Editing an antibody Fv against a putative Se/S carrier protein-like domain

The binder covers two helical stretches and a short loop on the target, a putative Se/S carrier protein-like domain-containing protein from Eubacteriales. One stretch offers basic side chains followed by small residues, and the other a tryptophan among acidic ones. Nobody has measured binding here: both the structures and the outcomes come from computer prediction.

Target sequence: MKQSRMILCRSQSEALLLSRKLSACGIDARLARPPRSPKVRSCSWGLEIETQASDWAADCLADMPPDVWSWEDGG

Starting Fv: VH: QVQLVQSGAEVKKPGSSVKVSCKASGYTFTNYAIHWVRQAPGQGLEWMGWIDPEDGNTQYNEKFKGRVTITADKSTSTAYMELSSLRSEDTAVYYCARPQKISFYWGQGTTVTVSS VL: DIQMTQSPSSLSASVGDRVTITCKASQNINTNLAWYQQKPGKAPKSLISSASTLQSGVPSRFSGSGSGTDFTLTISSLQPEDFATYFCQQNSRRPLTFGQGTKVEIK

Predicted structure:
Amino acid sequence: MKQSRMILCRSQSEALLLSRKLSACGIDARLARPPRSPKVRSCSWGLEIETQASDWAADCLADMPPDVWSWEDGG
Amino acid sequence: QVQLVQSGAEVKKPGSSVKVSCKASGYTFTNYAIHWVRQAPGQGLEWMGWIDPEDGNTQYNEKFKGRVTITADKSTSTAYMELSSLRSEDTAVYYCARPQKISFYWGQGTTVTVSS
Amino acid sequence: DIQMTQSPSSLSASVGDRVTITCKASQNINTNLAWYQQKPGKAPKSLISSASTLQSGVPSRFSGSGSGTDFTLTISSLQPEDFATYFCQQNSRRPLTFGQGTKVEIK
């Protein structure tokens, strides 16, 4: 199991907004460029979090529109 | 030095409402959500909902939807939980809590007794 | 909702005993599990987060293990101050849910 996972965002603005939402839930996220892949073509930024926080992170972001973010690794 | 200090115990009649306060100190209030959790006598803990104090967004446990309102006042660094249409089964200790990674800092609890 | 089932509901043990408490989740929660200690009239105190991460200031006799659906809290050598009720809690999905508690009584 990887020690970290990435949340893909459509823009830097969305990544910063989501980073603030995660911080409010007590989750540290690092802004980073995602690796190139077919899935990344609509998103230029990512948020790295500890893998242990994945499910809580998804729950904290549950009120966001469904197309704002996704898991870089597919979920 | 993170502290969450709650308002005092309350005795209420069925059908009335209660509003519990939770004053935060030792950190930037708007940086962390405030959760509300209750514990009925002899029972486990039950999550009621939470608020993001920065933008006022809330989420509630469906069990309490329609009866619970969670608010926050940035100017006083205080969160509130109001529970309406009180019933005897709402007798419990009510806690506010702030996330710390995958755990919480807890307030001291507020006892609410609902009796005829 | 994810149901959390603890066992046993209560136990009695002597000072120095090894105590084991289990918690089962009704669906996979990976390692999104915390353990709390609660003494009468007090707020819960966090012991362990992420199934196995010991919180600051918690004695090393406490340890947690497990992933998926089966989790264990262990007290390696029970002390008189460990008389309390212990709860597990999942934070994988809302609503956050807690086990029913395990009351540990010291003989």

HC and LC mark the binder's heavy and light chains, numbered sequentially along each chain rather than by an antibody scheme. Each round edits the baseline, the best design so far, and is compared with it.

Round 1 changes HC Asp52 to Gln and LC Ser92 to Gly. The aspartate forms salt bridges with target Arg20 and Lys21, and the serine hydrogen-bonds to target Asp55. The variant is predicted to bind worse, and its placement is uncertain. Losing a charge between two basic residues is a plausible cause, though glycine also removes a hydroxyl.

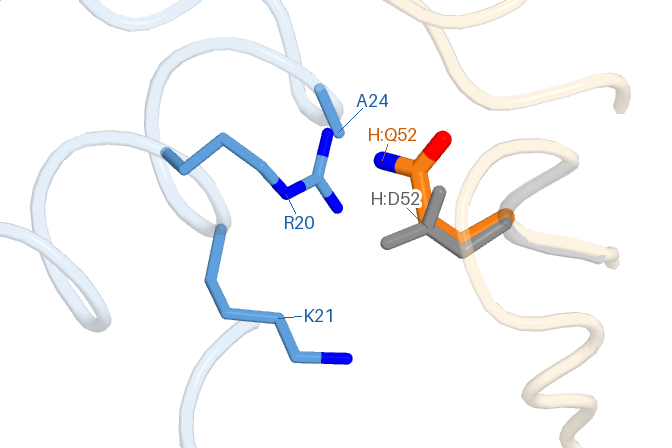
HC Asp52 to Gln, overlaid on the earlier pose near target Arg20, Lys21 and Ala24, with the old side chain gray, the new one orange and target residues blue. Dashes in these pictures mark polar contacts in a single prediction; the text counts only contacts that most of the models share.

Round 2 takes LC Ser50 to Gly, removing a hydrogen bond partner of target Gln52. Predicted affinity is about the same, and the baseline stays. The hydroxyl may contribute little, but the variant's pose is too uncertain to say much.

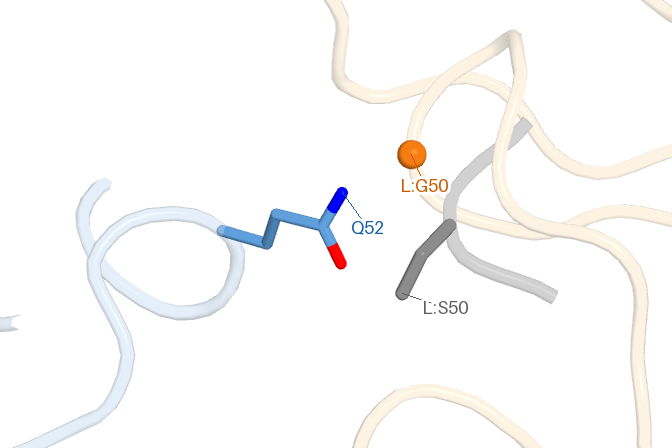
LC Ser50 to Gly beside target Gln52.

Round 3 pairs HC Asn57 to Arg with LC Asn32 to Ser. The first asparagine grazes target Lys21 and Asp63, while the second hydrogen-bonds to target Asp55. The predicted effect is negative, and no reliable pose emerges. Arginine could repel target Lys21, or serine could be too short to reach its partner.

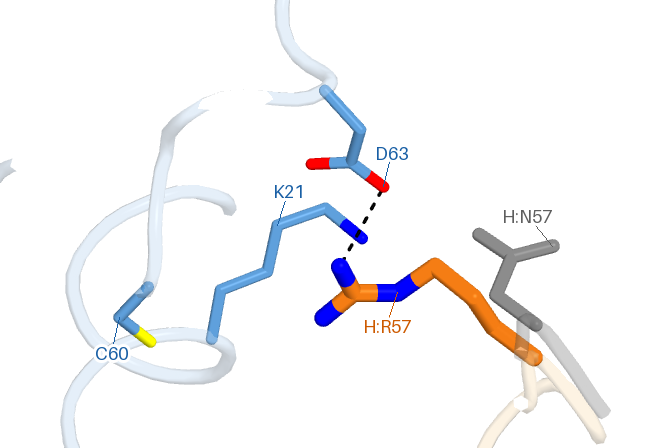
HC Asn57 to Arg near target Lys21, Cys60 and Asp63.

Round 4 combines HC Lys101 to Val, LC Asn32 to Phe and LC Arg93 to Phe. The lysine brushes target Cys25 and Gly26, the asparagine bonds to target Asp55, and the arginine skims target Asp59. Predicted affinity is lower. With no dependable pose, I can only suspect that phenylalanines make poor neighbours for these carboxylates.

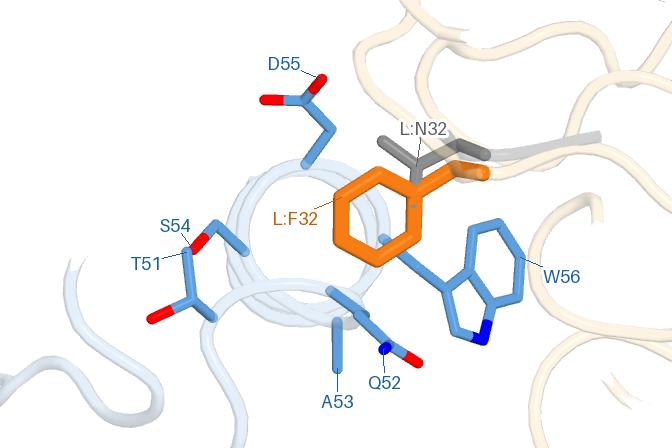
LC Asn32 to Phe, overlaid on the earlier pose beside target Thr51 through Trp56.

Round 5 changes LC Ser92 to Lys and LC Arg94 to His. The serine bonds to target Asp55, and the arginine holds target Asp59 through packing, hydrogen bonds and a salt bridge. This pair is predicted to bind worse. The new contacts are unresolved, but histidine, shorter and mostly neutral, would struggle to keep that salt bridge.

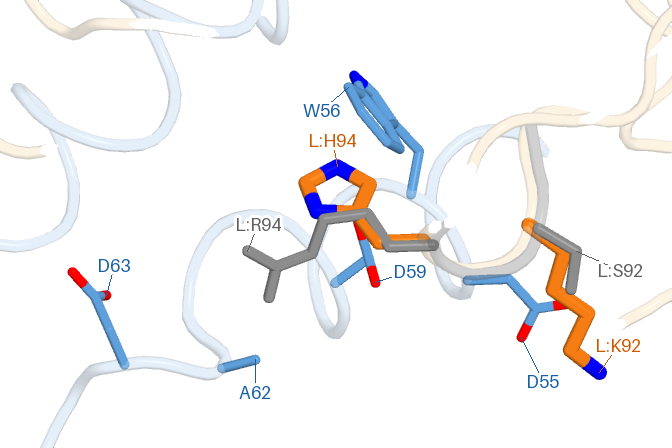
LC Arg94 to His and LC Ser92 to Lys, overlaid on the earlier pose near target Asp55, Trp56 and Asp59.

Round 6 changes HC Ile102 to Leu, in CDR-H3, where isoleucine rests against target Gln52 and Ala53. Predicted affinity is much higher, and this becomes the baseline. Leucine keeps both contacts and reaches target Trp56, though that contact comes and goes in later models. LC Ser50 now packs against target Gln52, while LC Ser92 loses its bond to target Asp55. The two side chains are isomers, so shape is the likely explanation: branching one carbon farther out seems to fit this surface better.

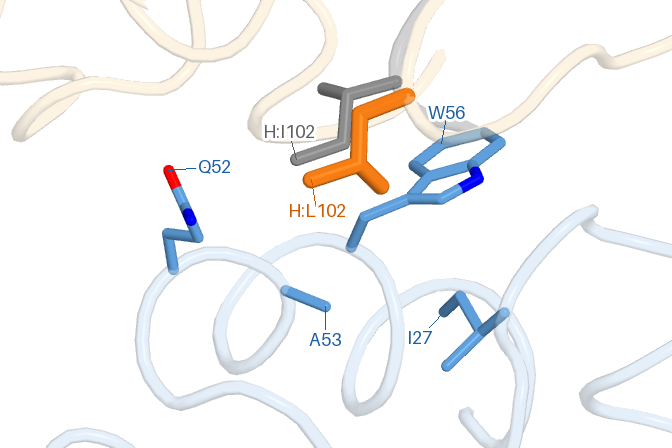
HC Ile102 to Leu among target Ile27, Gln52, Ala53 and Trp56.

Round 7 makes LC Asn30 to Gly and LC Arg93 to Ile. The asparagine hydrogen-bonds to target Asp55, and the arginine lightly touches target Trp56 and Asp59. The predicted effect is strongly negative. Glycine makes no lasting contact, and isoleucine lies against target Asp59. Packing probably cannot repay the loss of a hydrogen bond and a positive charge on this acidic face.

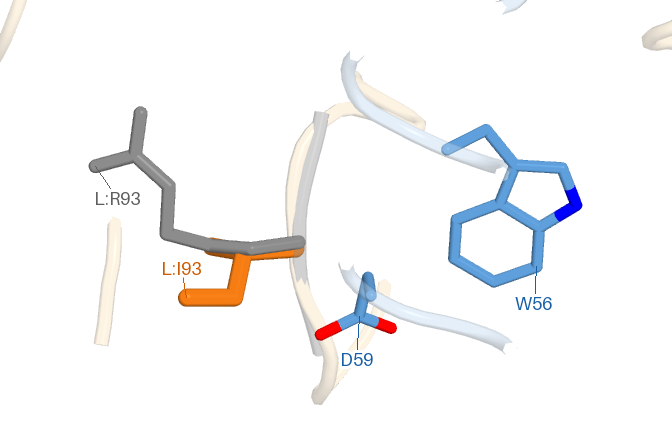
LC Arg93 to Ile near target Trp56 and Asp59.

Round 8 edits CDR-H2 with HC Glu54 to Tyr and HC Asn57 to Asp. In this baseline the glutamate has no consistent partner, and the asparagine just reaches target Asp63. The variant is predicted to bind better, so both edits carry forward. Tyrosine packs against target Arg20, and aspartate forms a salt bridge with target Lys21. These gains apparently outweigh placing a negative charge near target Asp63.

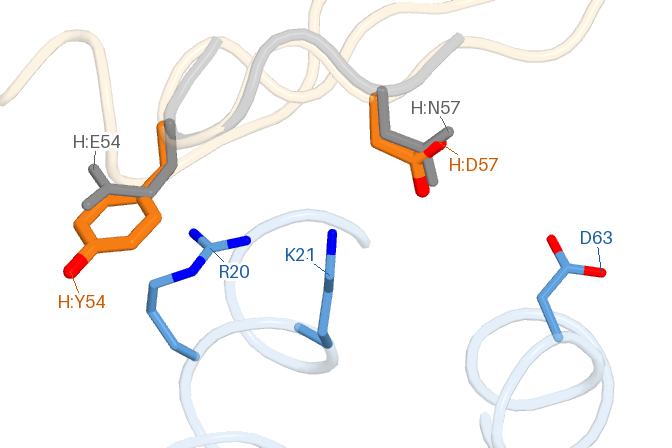
HC Glu54 to Tyr and HC Asn57 to Asp near target Arg20, Lys21 and Asp63.

Round 9 brings HC Asp52 to Asn, HC Leu102 to Met and LC Asn91 to Asp. The original residues respectively bridge target Arg20 and Lys21, pack against target Gln52 and Ala53, and graze target Trp56. Predicted affinity is far lower, with no trustworthy pose. As in round 1, neutralizing HC Asp52 is a suspect, but either companion edit could matter.

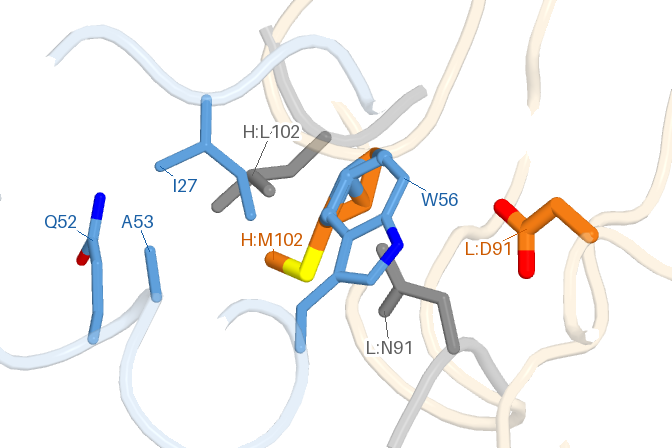
HC Leu102 to Met and LC Asn91 to Asp near target Ile27, Gln52, Ala53 and Trp56.

Round 10 tries HC Asn31 to Phe, HC Leu102 to Phe and LC Thr53 to Asn. The asparagine's backbone bonds to target Ser23 and Ala24, the leucine sits on target Gln52 and Ala53, and the threonine brushes that same glutamine. The result is predicted to bind much worse. Those contacts survive, while HC Phe102 and HC Lys101 both reach target Glu50. However, HC Asp52 loses its salt bridge to target Arg20, so the added bulk may shift the binder.

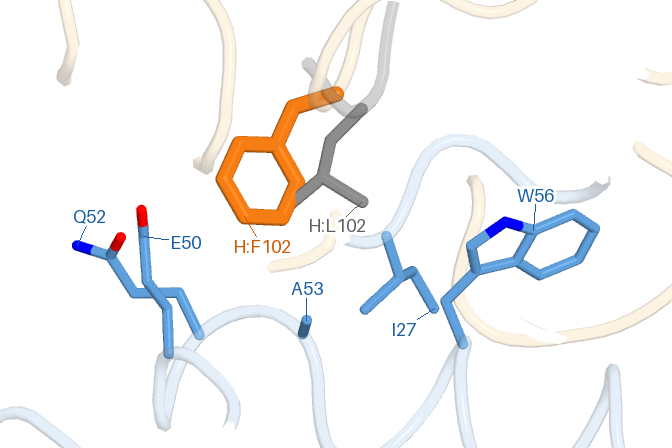
HC Leu102 to Phe among target Ile27, Glu50, Gln52, Ala53 and Trp56.

Round 11 changes HC Lys101 to Gly, where the lysine only skims target Gly26. Predicted affinity is essentially unchanged, and the edit is not kept. Glycine lightly touches target Cys25 and Gly26, and HC Pro99 gains packing against the latter. The lysine side chain appears dispensable.

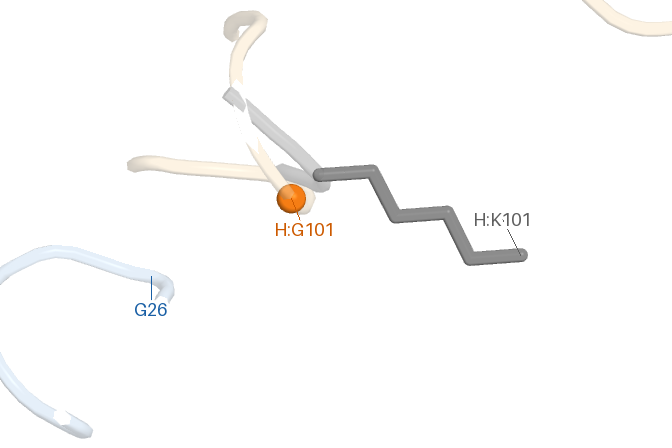
HC Lys101 to Gly beside target Gly26.

Round 12 makes HC Tyr32 to Glu and HC Asp55 to Glu. The tyrosine lies over target Gly26, and the aspartate pairs with target Lys21. The predicted effect is large and negative. HC Glu32 only brushes target Ser23, Ala24 and Gly26, while HC Glu55 finds no stable partner. A ring probably covers the exposed glycine better, and keeping a charge does not guarantee keeping its salt bridge.

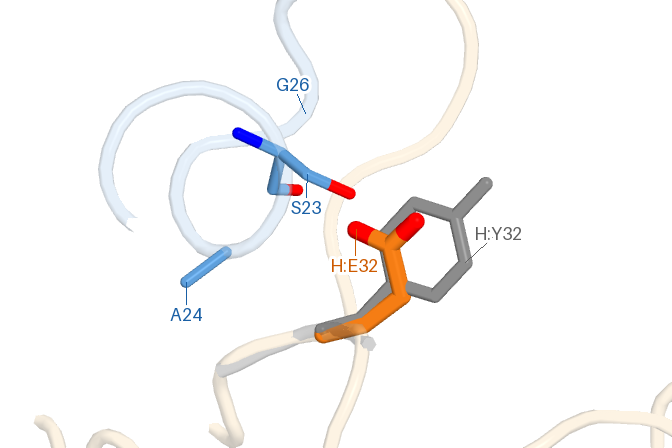
HC Tyr32 to Glu near target Ser23, Ala24 and Gly26.

Round 13 returns HC Tyr54 to Glu, replacing the ring that rests on target Arg20. This is predicted to bind worse. Despite its complementary charge, glutamate makes no persistent contact. Since HC Asp57 is still present, the comparison shows that tyrosine contributes in its own right.

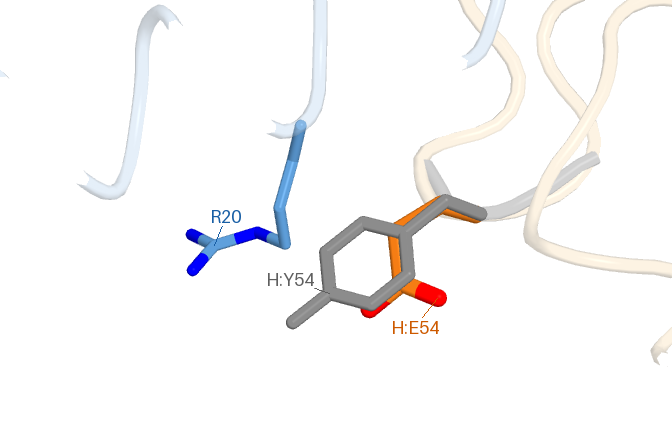
HC Tyr54 to Glu beside target Arg20.

Round 14 tries HC Tyr54 to Gln at the same contact with target Arg20. Predicted affinity is lower. Glutamine still packs against the arginine, although LC Arg93 loses its packing on target Asp59. Of the three residues tried, tyrosine probably suits best because a broad aromatic face can lie against arginine and interact with its charge.

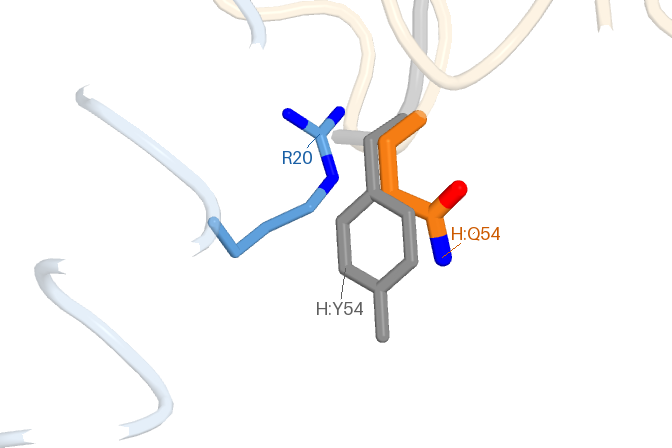
HC Tyr54 to Gln beside target Arg20.

Round 15 combines HC Asp57 to Asn with HC Pro99 to Ser. The aspartate bridges to target Lys21 near target Asp63, and the proline packs against target Cys25. The predicted effect is negative. Asparagine merely grazes the lysine, while serine keeps the cysteine contact. HC Leu102 regains target Trp56, but HC Tyr32 slips off target Gly26. The lost salt bridge, a looser CDR-H3 or both could be responsible.

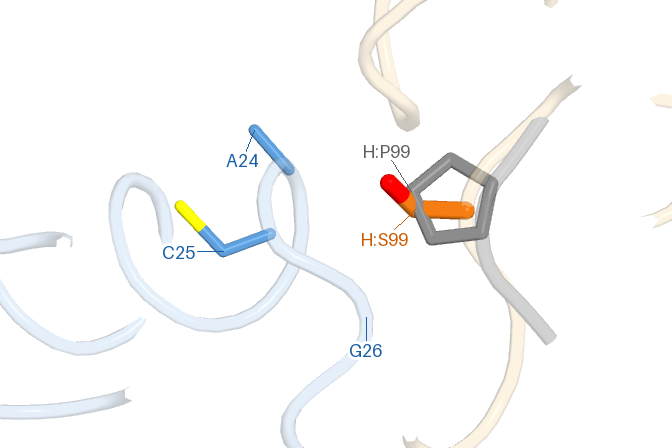
HC Pro99 to Ser near target Ala24, Cys25 and Gly26.

Round 16 makes HC Thr30 to Ser, HC Tyr32 to Phe and HC Trp50 to Arg. The threonine's backbone bonds to target Arg20, the tyrosine covers target Gly26, and the tryptophan packs against target Cys25. This variant is predicted to bind far worse. The first two contacts persist, but HC Arg50 leaves the cysteine and only brushes target Cys60. LC Asn91 gains packing on target Trp56, while LC Arg93 and Arg94 lose contacts along that helix. Trading the tryptophan for a charge is the likeliest cause, though it is not tested alone.

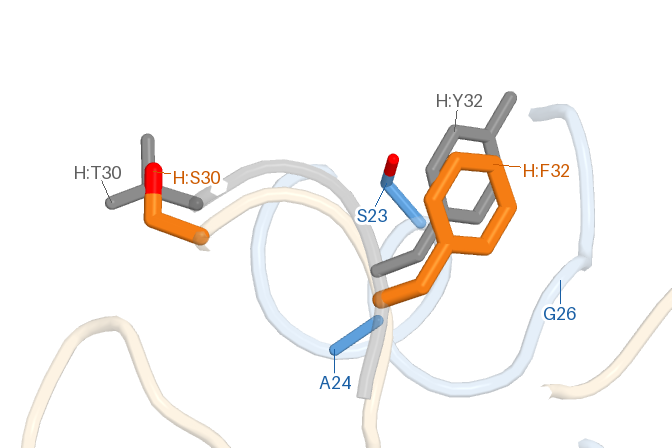
HC Tyr32 to Phe and HC Thr30 to Ser near target Ser23, Ala24 and Gly26.

Round 17 combines HC Lys101 to Gly, HC Phe104 to Leu and LC Arg94 to Lys. The lysine grazes target Gly26, the phenylalanine has no regular target contact, and the arginine packs against target Trp56 while gripping target Asp59. Predicted affinity is higher, and all three edits are kept. LC Lys94 retains the tryptophan contact, the salt bridge and its own backbone hydrogen bond, but loses the packing on the aspartate and the bond to that residue's backbone. HC Leu104 stays off the target, HC Pro99 gains target Gly26, and LC Asn91 gains target Trp56. The glycine edit alone was neutral, which points to the other edits or the combination, but the contacts do not settle it.

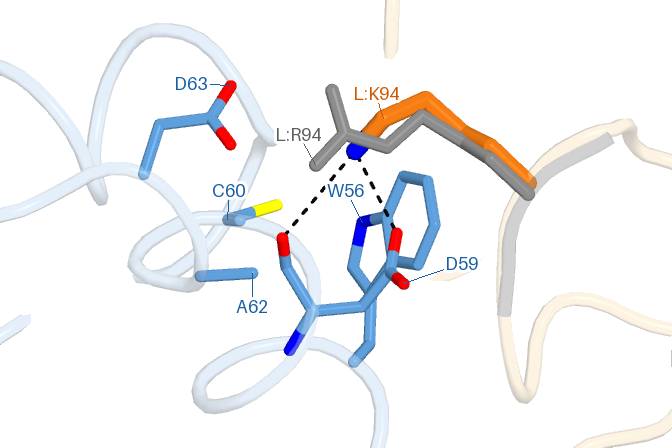
LC Arg94 to Lys near target Trp56, Asp59 and Cys60.

The round 17 design is the best overall, with a confidently modelled interface and much higher predicted affinity than the start. It carries HC Tyr54, Asp57, Gly101, Leu102 and Leu104, plus LC Lys94.

Final Fv: VH: QVQLVQSGAEVKKPGSSVKVSCKASGYTFTNYAIHWVRQAPGQGLEWMGWIDPYDGDTQYNEKFKGRVTITADKSTSTAYMELSSLRSEDTAVYYCARPQGLSLYWGQGTTVTVSS VL: DIQMTQSPSSLSASVGDRVTITCKASQNINTNLAWYQQKPGKAPKSLISSASTLQSGVPSRFSGSGSGTDFTLTISSLQPEDFATYFCQQNSRKPLTFGQGTKVEIK

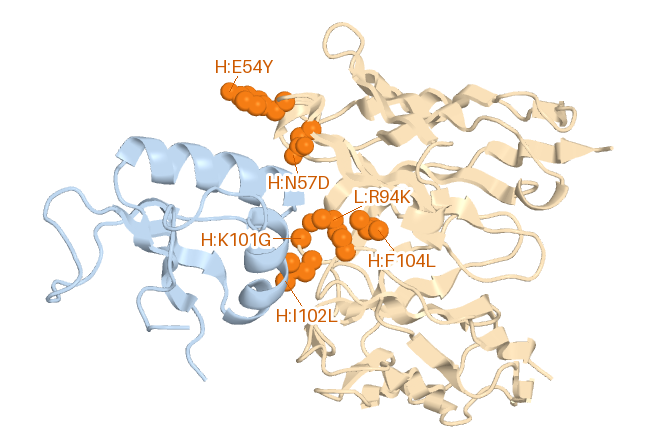
The final complex, with the target pale blue, the binder pale orange and side chains that differ from the start as orange spheres.

Around target Arg20 and Lys21, the predictions favor short acidic side chains at HC 52, 55 and 57, with tyrosine at HC 54. Over target Ser23 to Gly26, they favor CDR-H1 backbone hydrogen bonds and packing from HC Tyr32, Trp50 and Pro99. Against target Gln52 and Ala53, they favor leucine at HC 102. On the acidic face, they favor LC Asn30 and Asn32 as hydrogen bond donors to target Asp55, and positive side chains at LC 93 and 94 near target Asp59, with LC Asn91, Lys94 and Leu96 covering target Trp56.

They argue against neutralizing or lengthening the HC aspartates, replacing the contacting aromatics with polar or charged residues, enlarging HC 102, and putting hydrophobic side chains against the target's carboxylates. The evidence is firmest for HC Leu102 and Tyr54, which single edits support, while the rest comes from combined edits and modelled contacts.